User: The target is an Rrf2 family transcriptional regulator from Spirochaetaceae.

Target sequence: MKISAQGRYAVRAVINLSRTNLEQKSVREIAKEEAISFDFLEKIFSKLKKHGIITSKRGAHGGFYLVKPSKEISVYSILVAVGEDLAPTPCGTDKCSLECDISYFWNMTKVHVSSYFENMSIADIIERKIQ

Starting minibinder: SIFGNYSGDPEYTFRQYYRAIKELLRSGGDVEELMEIFLDFIDFMLELSMDEADRFYEEFMRLKKELYEYLRENGLEEEFARLKREYLARQ

Model: All structures and binding changes here come from a computational model's predictions, not from measurements.

User: What do the binder mutations M35A and M50Q do in the first trial?

Model: The modelled interaction gets stronger, and both carry forward. Binder position 35, in helix 2, has no steady target contact before or after. In helix 3, Q50 keeps methionine's packing against target A5, R8 and Y9, and its amide adds hydrogen bonds to R8 and Y9. Neither mutation is tested alone, so the credit stays open.

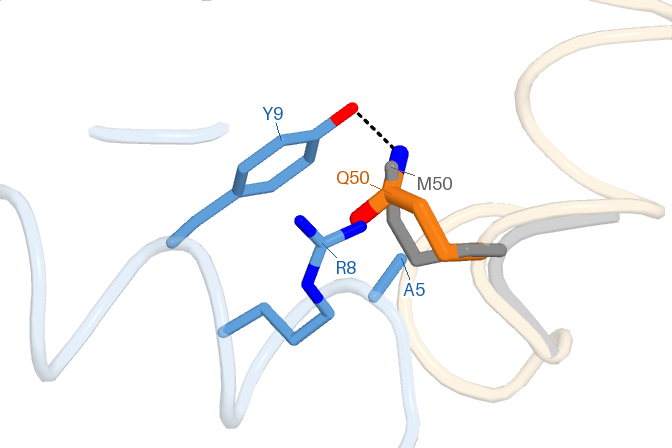
M50Q beside target A5, R8 and Y9, with the old side chain gray, the new one orange and target residues blue. Throughout, dashed lines are the polar contacts of just the one model drawn; the discussion ignores those that don't recur across predictions.

User: What about I42V with K64E?

Model: Predicted affinity increases, making this the running best. The smaller V42, in helix 2, still rests against target D39 and F40 but leaves K43, which binder L46 now reaches. In helix 3, E64 keeps a hydrogen bond to target S37 and trades lysine's salt bridge with D39 for a hydrogen bond to its backbone. Binder M61 also meets target S37. These gains may offset having two acids close together.

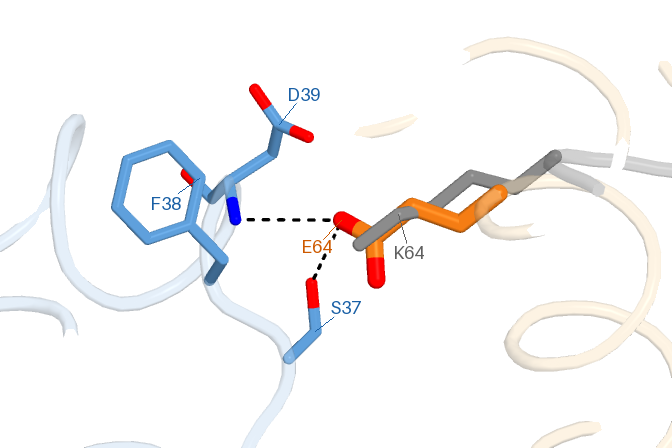
K64E with target S37, F38 and D39.

User: And F38N with L46I, both in the binder's helix 2?

Model: The design ranks lower, so both are dropped. N38 exchanges packing against target D39 for a hydrogen bond. I46 loses leucine's contact with target Y9 and the backbone hydrogen bonds to S4 and Q6. Isoleucine branches close to the main chain, which may disturb that fit.

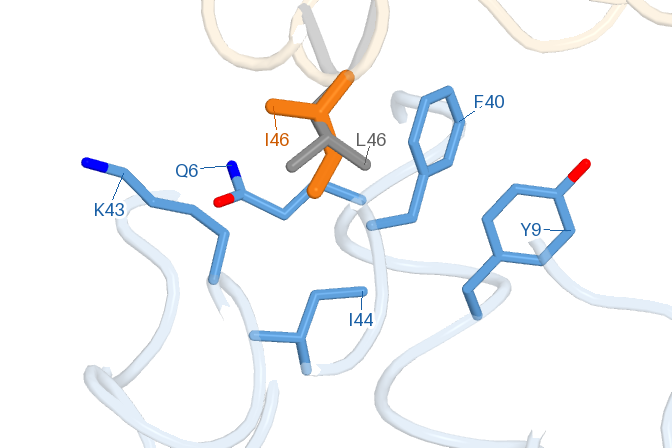
L46I among target Q6, Y9, F40, K43 and I44.

User: How do S27T, F38Y, D51E and Y57E fare together?

Model: They are expected to help, and all join the running best. Binder positions 27 and 51 stay off the target. Y38's hydroxyl adds a hydrogen bond to target D39 while its ring keeps the packing. In helix 3, E57 gives up tyrosine's contacts with target A35, S37 and F40 to lie against Y9 and hydrogen-bond to it. Nearby, binder F60 gains target S37, and M61 gains A35 and I36. No single mutation can be credited.

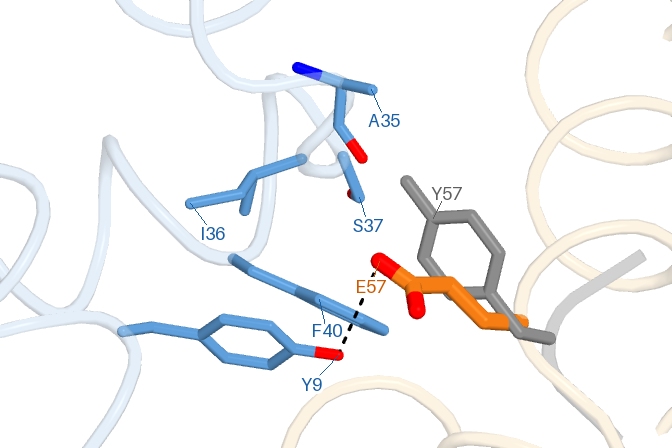
Y57E with target Y9, A35, I36, S37 and F40.

User: What happens with E47S, F60M, E64H and L88N?

Model: Predicted affinity decreases sharply. In helix 3, M60 only grazes target F40, H64 loses the hydrogen bonds to target S37 and the F38 and D39 backbone, and binder M61 comes away too. Binder position 47 remains marginal, while N88 adds a hydrogen bond to target K43. Loosening helix 3 is the likeliest cost.

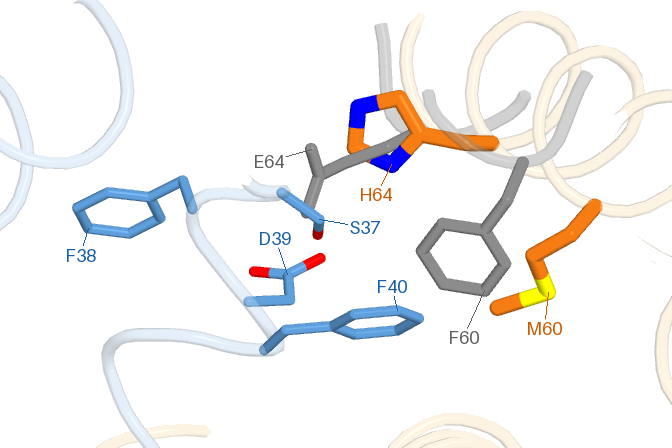
E64H and F60M near target S37, F38, D39 and F40.

User: What comes of E57D and K84E?

Model: The design ranks far lower, and the model cannot place it reliably. In the running best, K84 in helix 4 forms salt bridges with target D39 and E42, so a glutamate there would probably be repelled. Aspartate at binder position 57 may also fall short of target Y9.

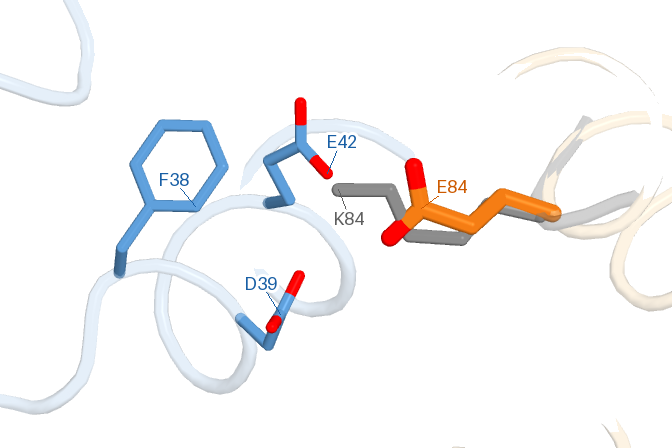
K84E laid onto the earlier design's pose, with target F38, D39 and E42.

User: And F60H with Y68D, in the binder's helix 3?

Model: The modelled interaction gets much weaker. The more polar H60 keeps target F40 but loses S37. D68 loses tyrosine's hydrogen bond and packing with target D39, plausibly because it is short and shares that residue's charge. Binder M61 also lets go of target A35 and I36.

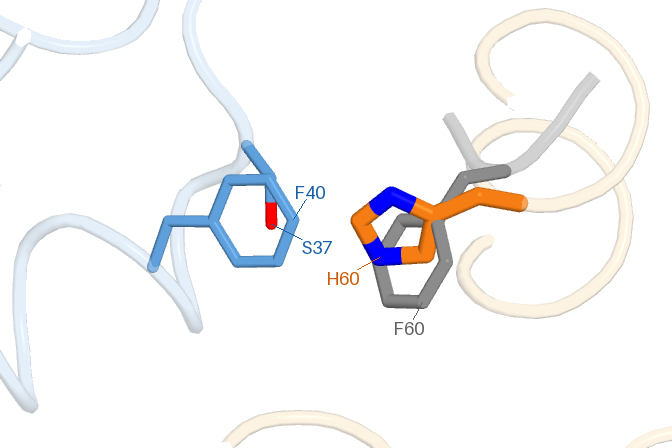
F60H beside target S37 and F40.

User: What do E52Y and L88D change?

Model: The ranking holds about level, so the running best stays. Binder position 52 has no steady contact either way. In helix 4, D88 replaces leucine's packing against target K43 with a salt bridge, while binder Q91 loses its hydrogen bond to that lysine. The exchange may simply balance out.

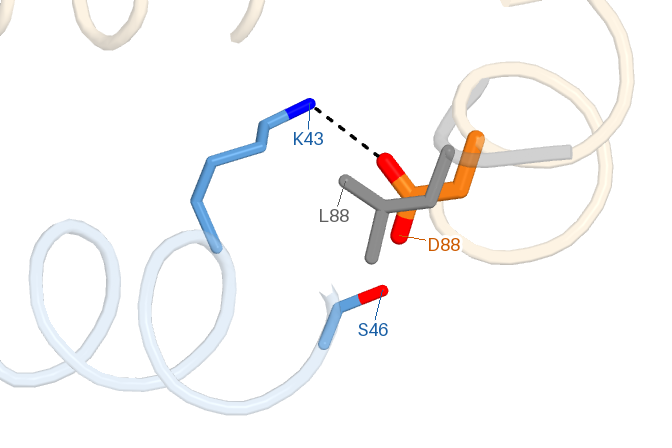
L88D with target K43 and S46.

User: How about E57Q, E64D, Y68L and L88R?

Model: This set is expected to hurt. Q57 loses the hydrogen bond to target Y9. The shorter D64 keeps the like charge near target D39 without glutamate's hydrogen bonds, and L68 no longer reaches D39. R88 forms salt bridges with target D39 and E42, apparently too little to make up for the losses along helix 3.

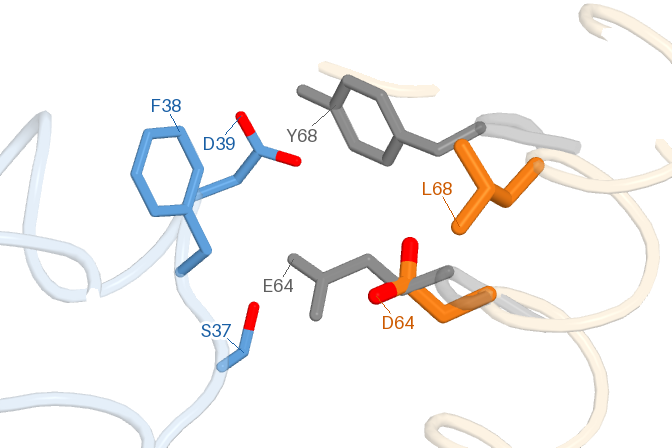
E64D and Y68L near target S37, F38 and D39.

User: What does a trial of Y38R, L48W, E52V and Y68H give?

Model: A large decrease in predicted affinity. R38 forms a salt bridge with target D39, but H68 merely brushes that residue, and V52 stays off the target. In the loop after helix 2, W48 loses the backbone hydrogen bond to target A5, and binder L46 loses its bond to S4. The bulky tryptophan may distort this loop.

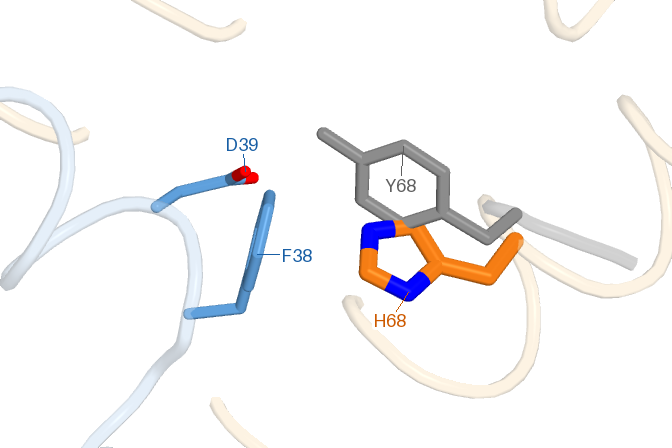
Y68H with target F38 and D39.

User: And L46M with E47L?

Model: The modelled interaction weakens. M46 preserves the backbone hydrogen bonds to target S4 and Q6 and picks up I44, but loses Y9, as isoleucine does. L47 stays at the margin. Leucine's shape may suit this site better, though the two mutations are not separated.

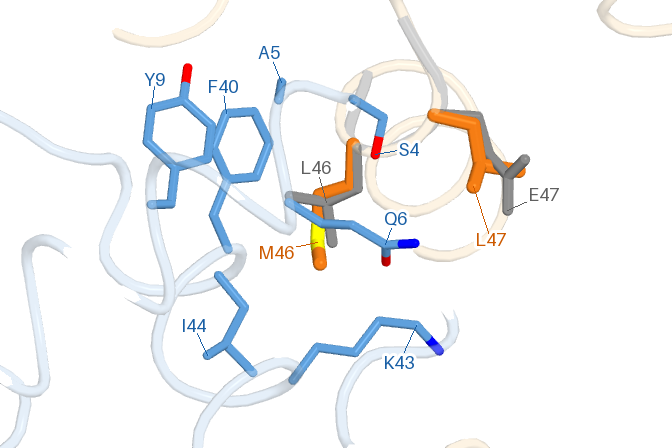
L46M and E47L with target S4, A5, Q6, Y9, F40, K43 and I44.

User: What about L46E and F60D?

Model: The design falls far down the ranking, with no dependable binding pose. Binder L46 and F60 both cover target F40 in the running best. Acids in their place would probably lose that nonpolar packing and be costly to bury.

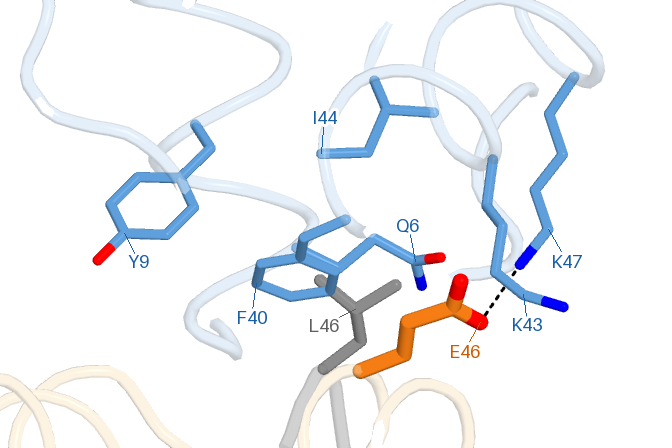
L46E with target Q6, Y9, F40, K43, I44 and K47.

User: What if Y38F and Q50M restore two starting residues?

Model: Predicted affinity is about unchanged. F38 still lies against target D39 without the hydrogen bond, and M50 touches target R8 but not A5. Q50's earlier hydrogen bonds are already absent from the running best. Neither the hydroxyl nor the amide looks essential here.

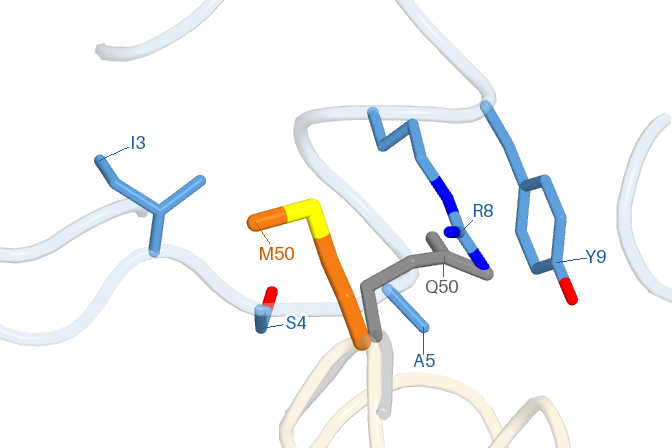
Q50M with target I3, S4, A5, R8 and Y9.

User: How do L46R and L48I fare?

Model: They are expected to hurt badly, and the model finds no trustworthy arrangement. Arginine would bring a long, positive side chain to leucine's place beside target F40 and K43. Isoleucine might also disturb the loop's backbone bond to target A5. Without a pose, both reasons are tentative.

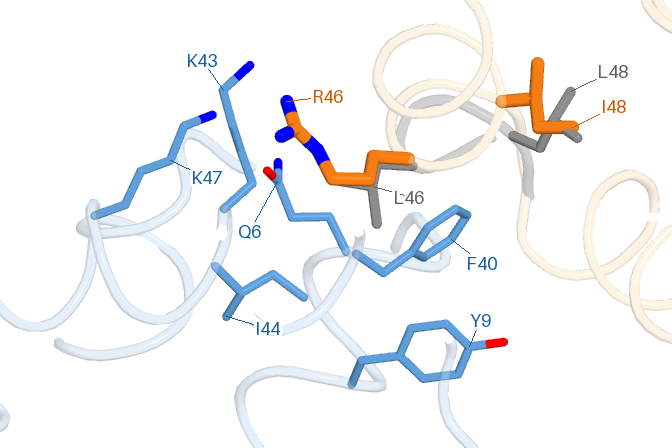
L46R and L48I with target Q6, Y9, F40, K43, I44 and K47.

User: And Y38W, A53I, F60L and Q91A?

Model: The design ranks lower. W38 retains the contacts with target D39, and I53, in helix 3, now fits against target A5, Y9 and F40. However, binder L46 loses target Y9 and its backbone bond to Q6, perhaps crowded by I53. L60 loses target S37, and the terminal A91 trades a hydrogen bond with target K43 for a backbone one with K50.

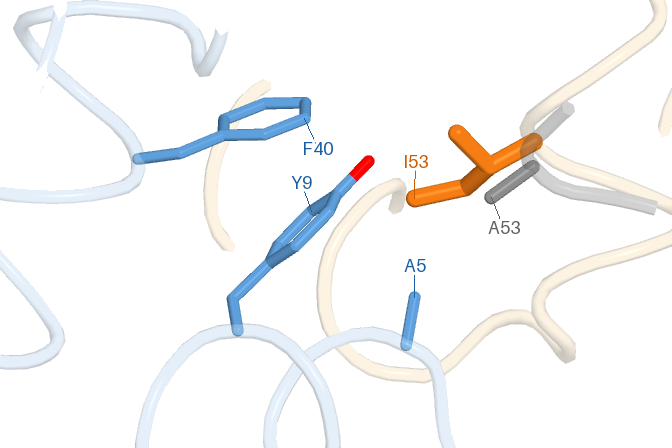
A53I against target A5, Y9 and F40.

User: What follows from N5D, F44W, E57N and M61L?

Model: The modelled interaction stays much the same. Binder positions 5 and 44 make no steady contact. N57 leaves target Y9 for a hydrogen bond to the A35 backbone, while L61 keeps only target S37. The bond to Y9 therefore seems replaceable.

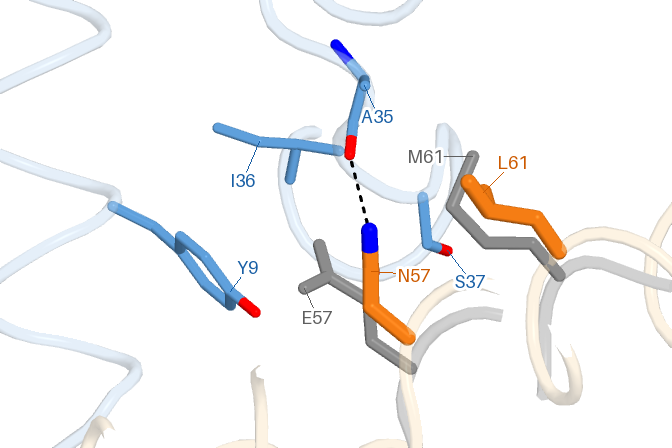
M61L and E57N with target Y9, A35, I36 and S37.

User: What about Y38F paired with E47D?

Model: The ranking hardly moves. F38 again keeps the packing against target D39 without a hydrogen bond, and D47, like glutamate, only skims target K2 and S4. This suggests the ring at binder position 38 matters more than its hydroxyl.

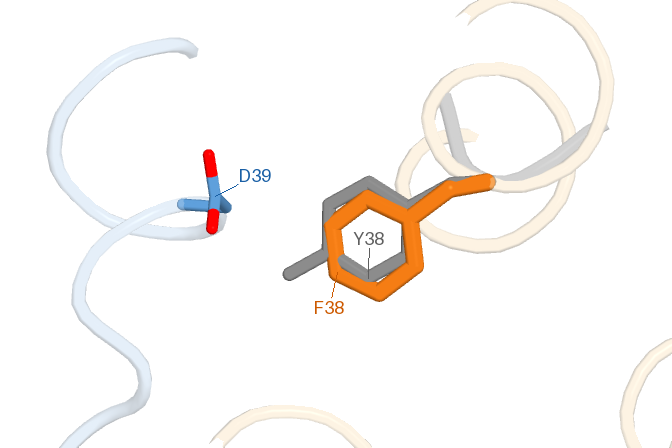
Y38F beside target D39.

User: And Q50M with L67F?

Model: Predicted affinity holds steady. M50 keeps target R8 and loses A5, while binder position 67, in helix 3, stays clear of the target. Glutamine and methionine appear about equally suitable at position 50.

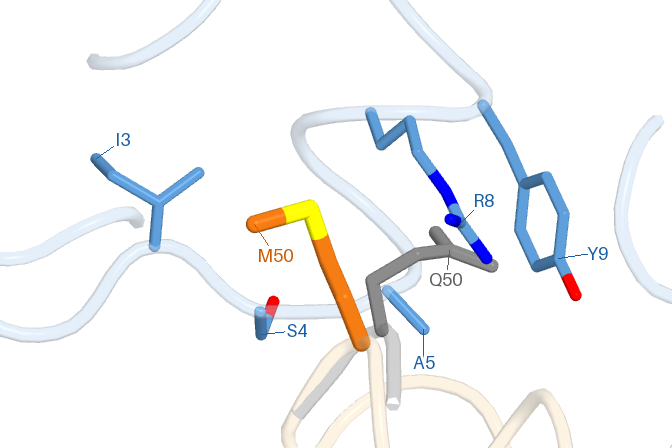
Q50M with target I3, S4, A5, R8 and Y9.

User: What do Y38D and L48D do?

Model: The modelled interaction becomes far weaker, and the binder shifts position. D38 puts a negative charge beside target D39, and D48 loses the backbone bond to target A5. Binder L46 also loses target Y9 and its bonds to S4 and Q6. Repulsion and a disturbed loop could both contribute.

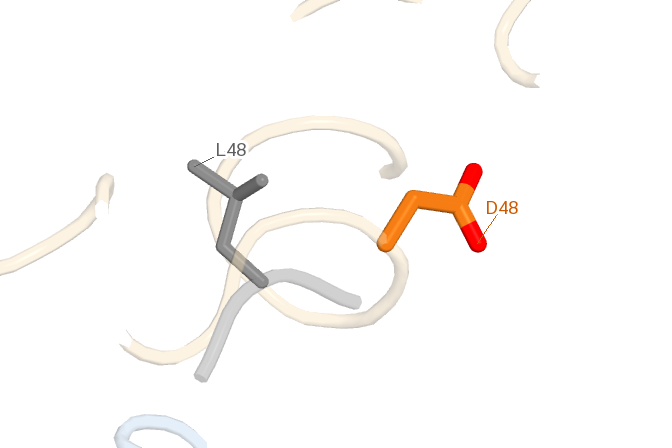
L48D, with the old binder laid onto the new pose and no target residue close enough to draw.

User: Which design is best overall?

Model: The one from the fourth trial, carrying S27T, M35A, F38Y, I42V, M50Q, D51E, Y57E and K64E. It ranks far higher than the start, and its interface is predicted with confidence.

Final sequence: SIFGNYSGDPEYTFRQYYRAIKELLRTGGDVEELAEIYLDFVDFMLELSQEEADRFEEEFMRLEKELYEYLRENGLEEEFARLKREYLARQ

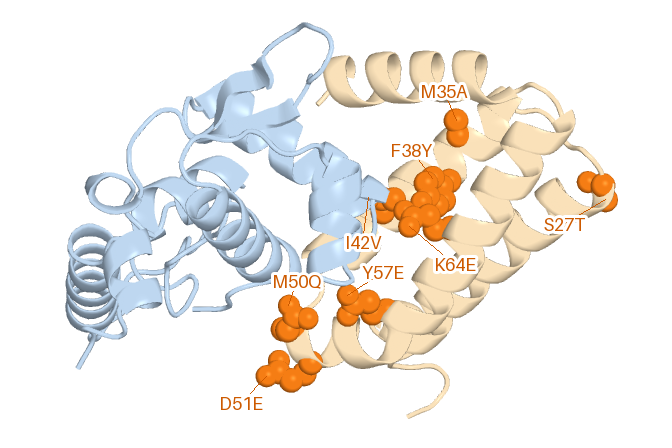
The whole final complex, with the target pale blue, the binder pale orange and side chains that differ from the start as orange spheres.

User: What does this target want from a binder?

Model: The predictions favor nonpolar cover for target F40, from binder V42, M45, L46 and F60. Leucine at 46 also reaches target Y9, and with L48 it holds backbone hydrogen bonds to target S4, A5 and Q6.

Around target D39, they favor an aromatic ring at binder 38, tyrosine at 68, and lysine at 84, which also pairs with target E42. Glutamate at binder 64 reaches target S37 and the neighboring backbone, and binder D43 pairs with target K43. Binder positions 47, 50, 57, 61 and 88 accept some substitutions.

The changes to avoid are charges at binder 46 or 60, acids at 38, 68 or 84, a shorter acid at 64, and replacements that disturb the loop at 48. Each comes from a trial with several mutations, so its individual cost remains an inference.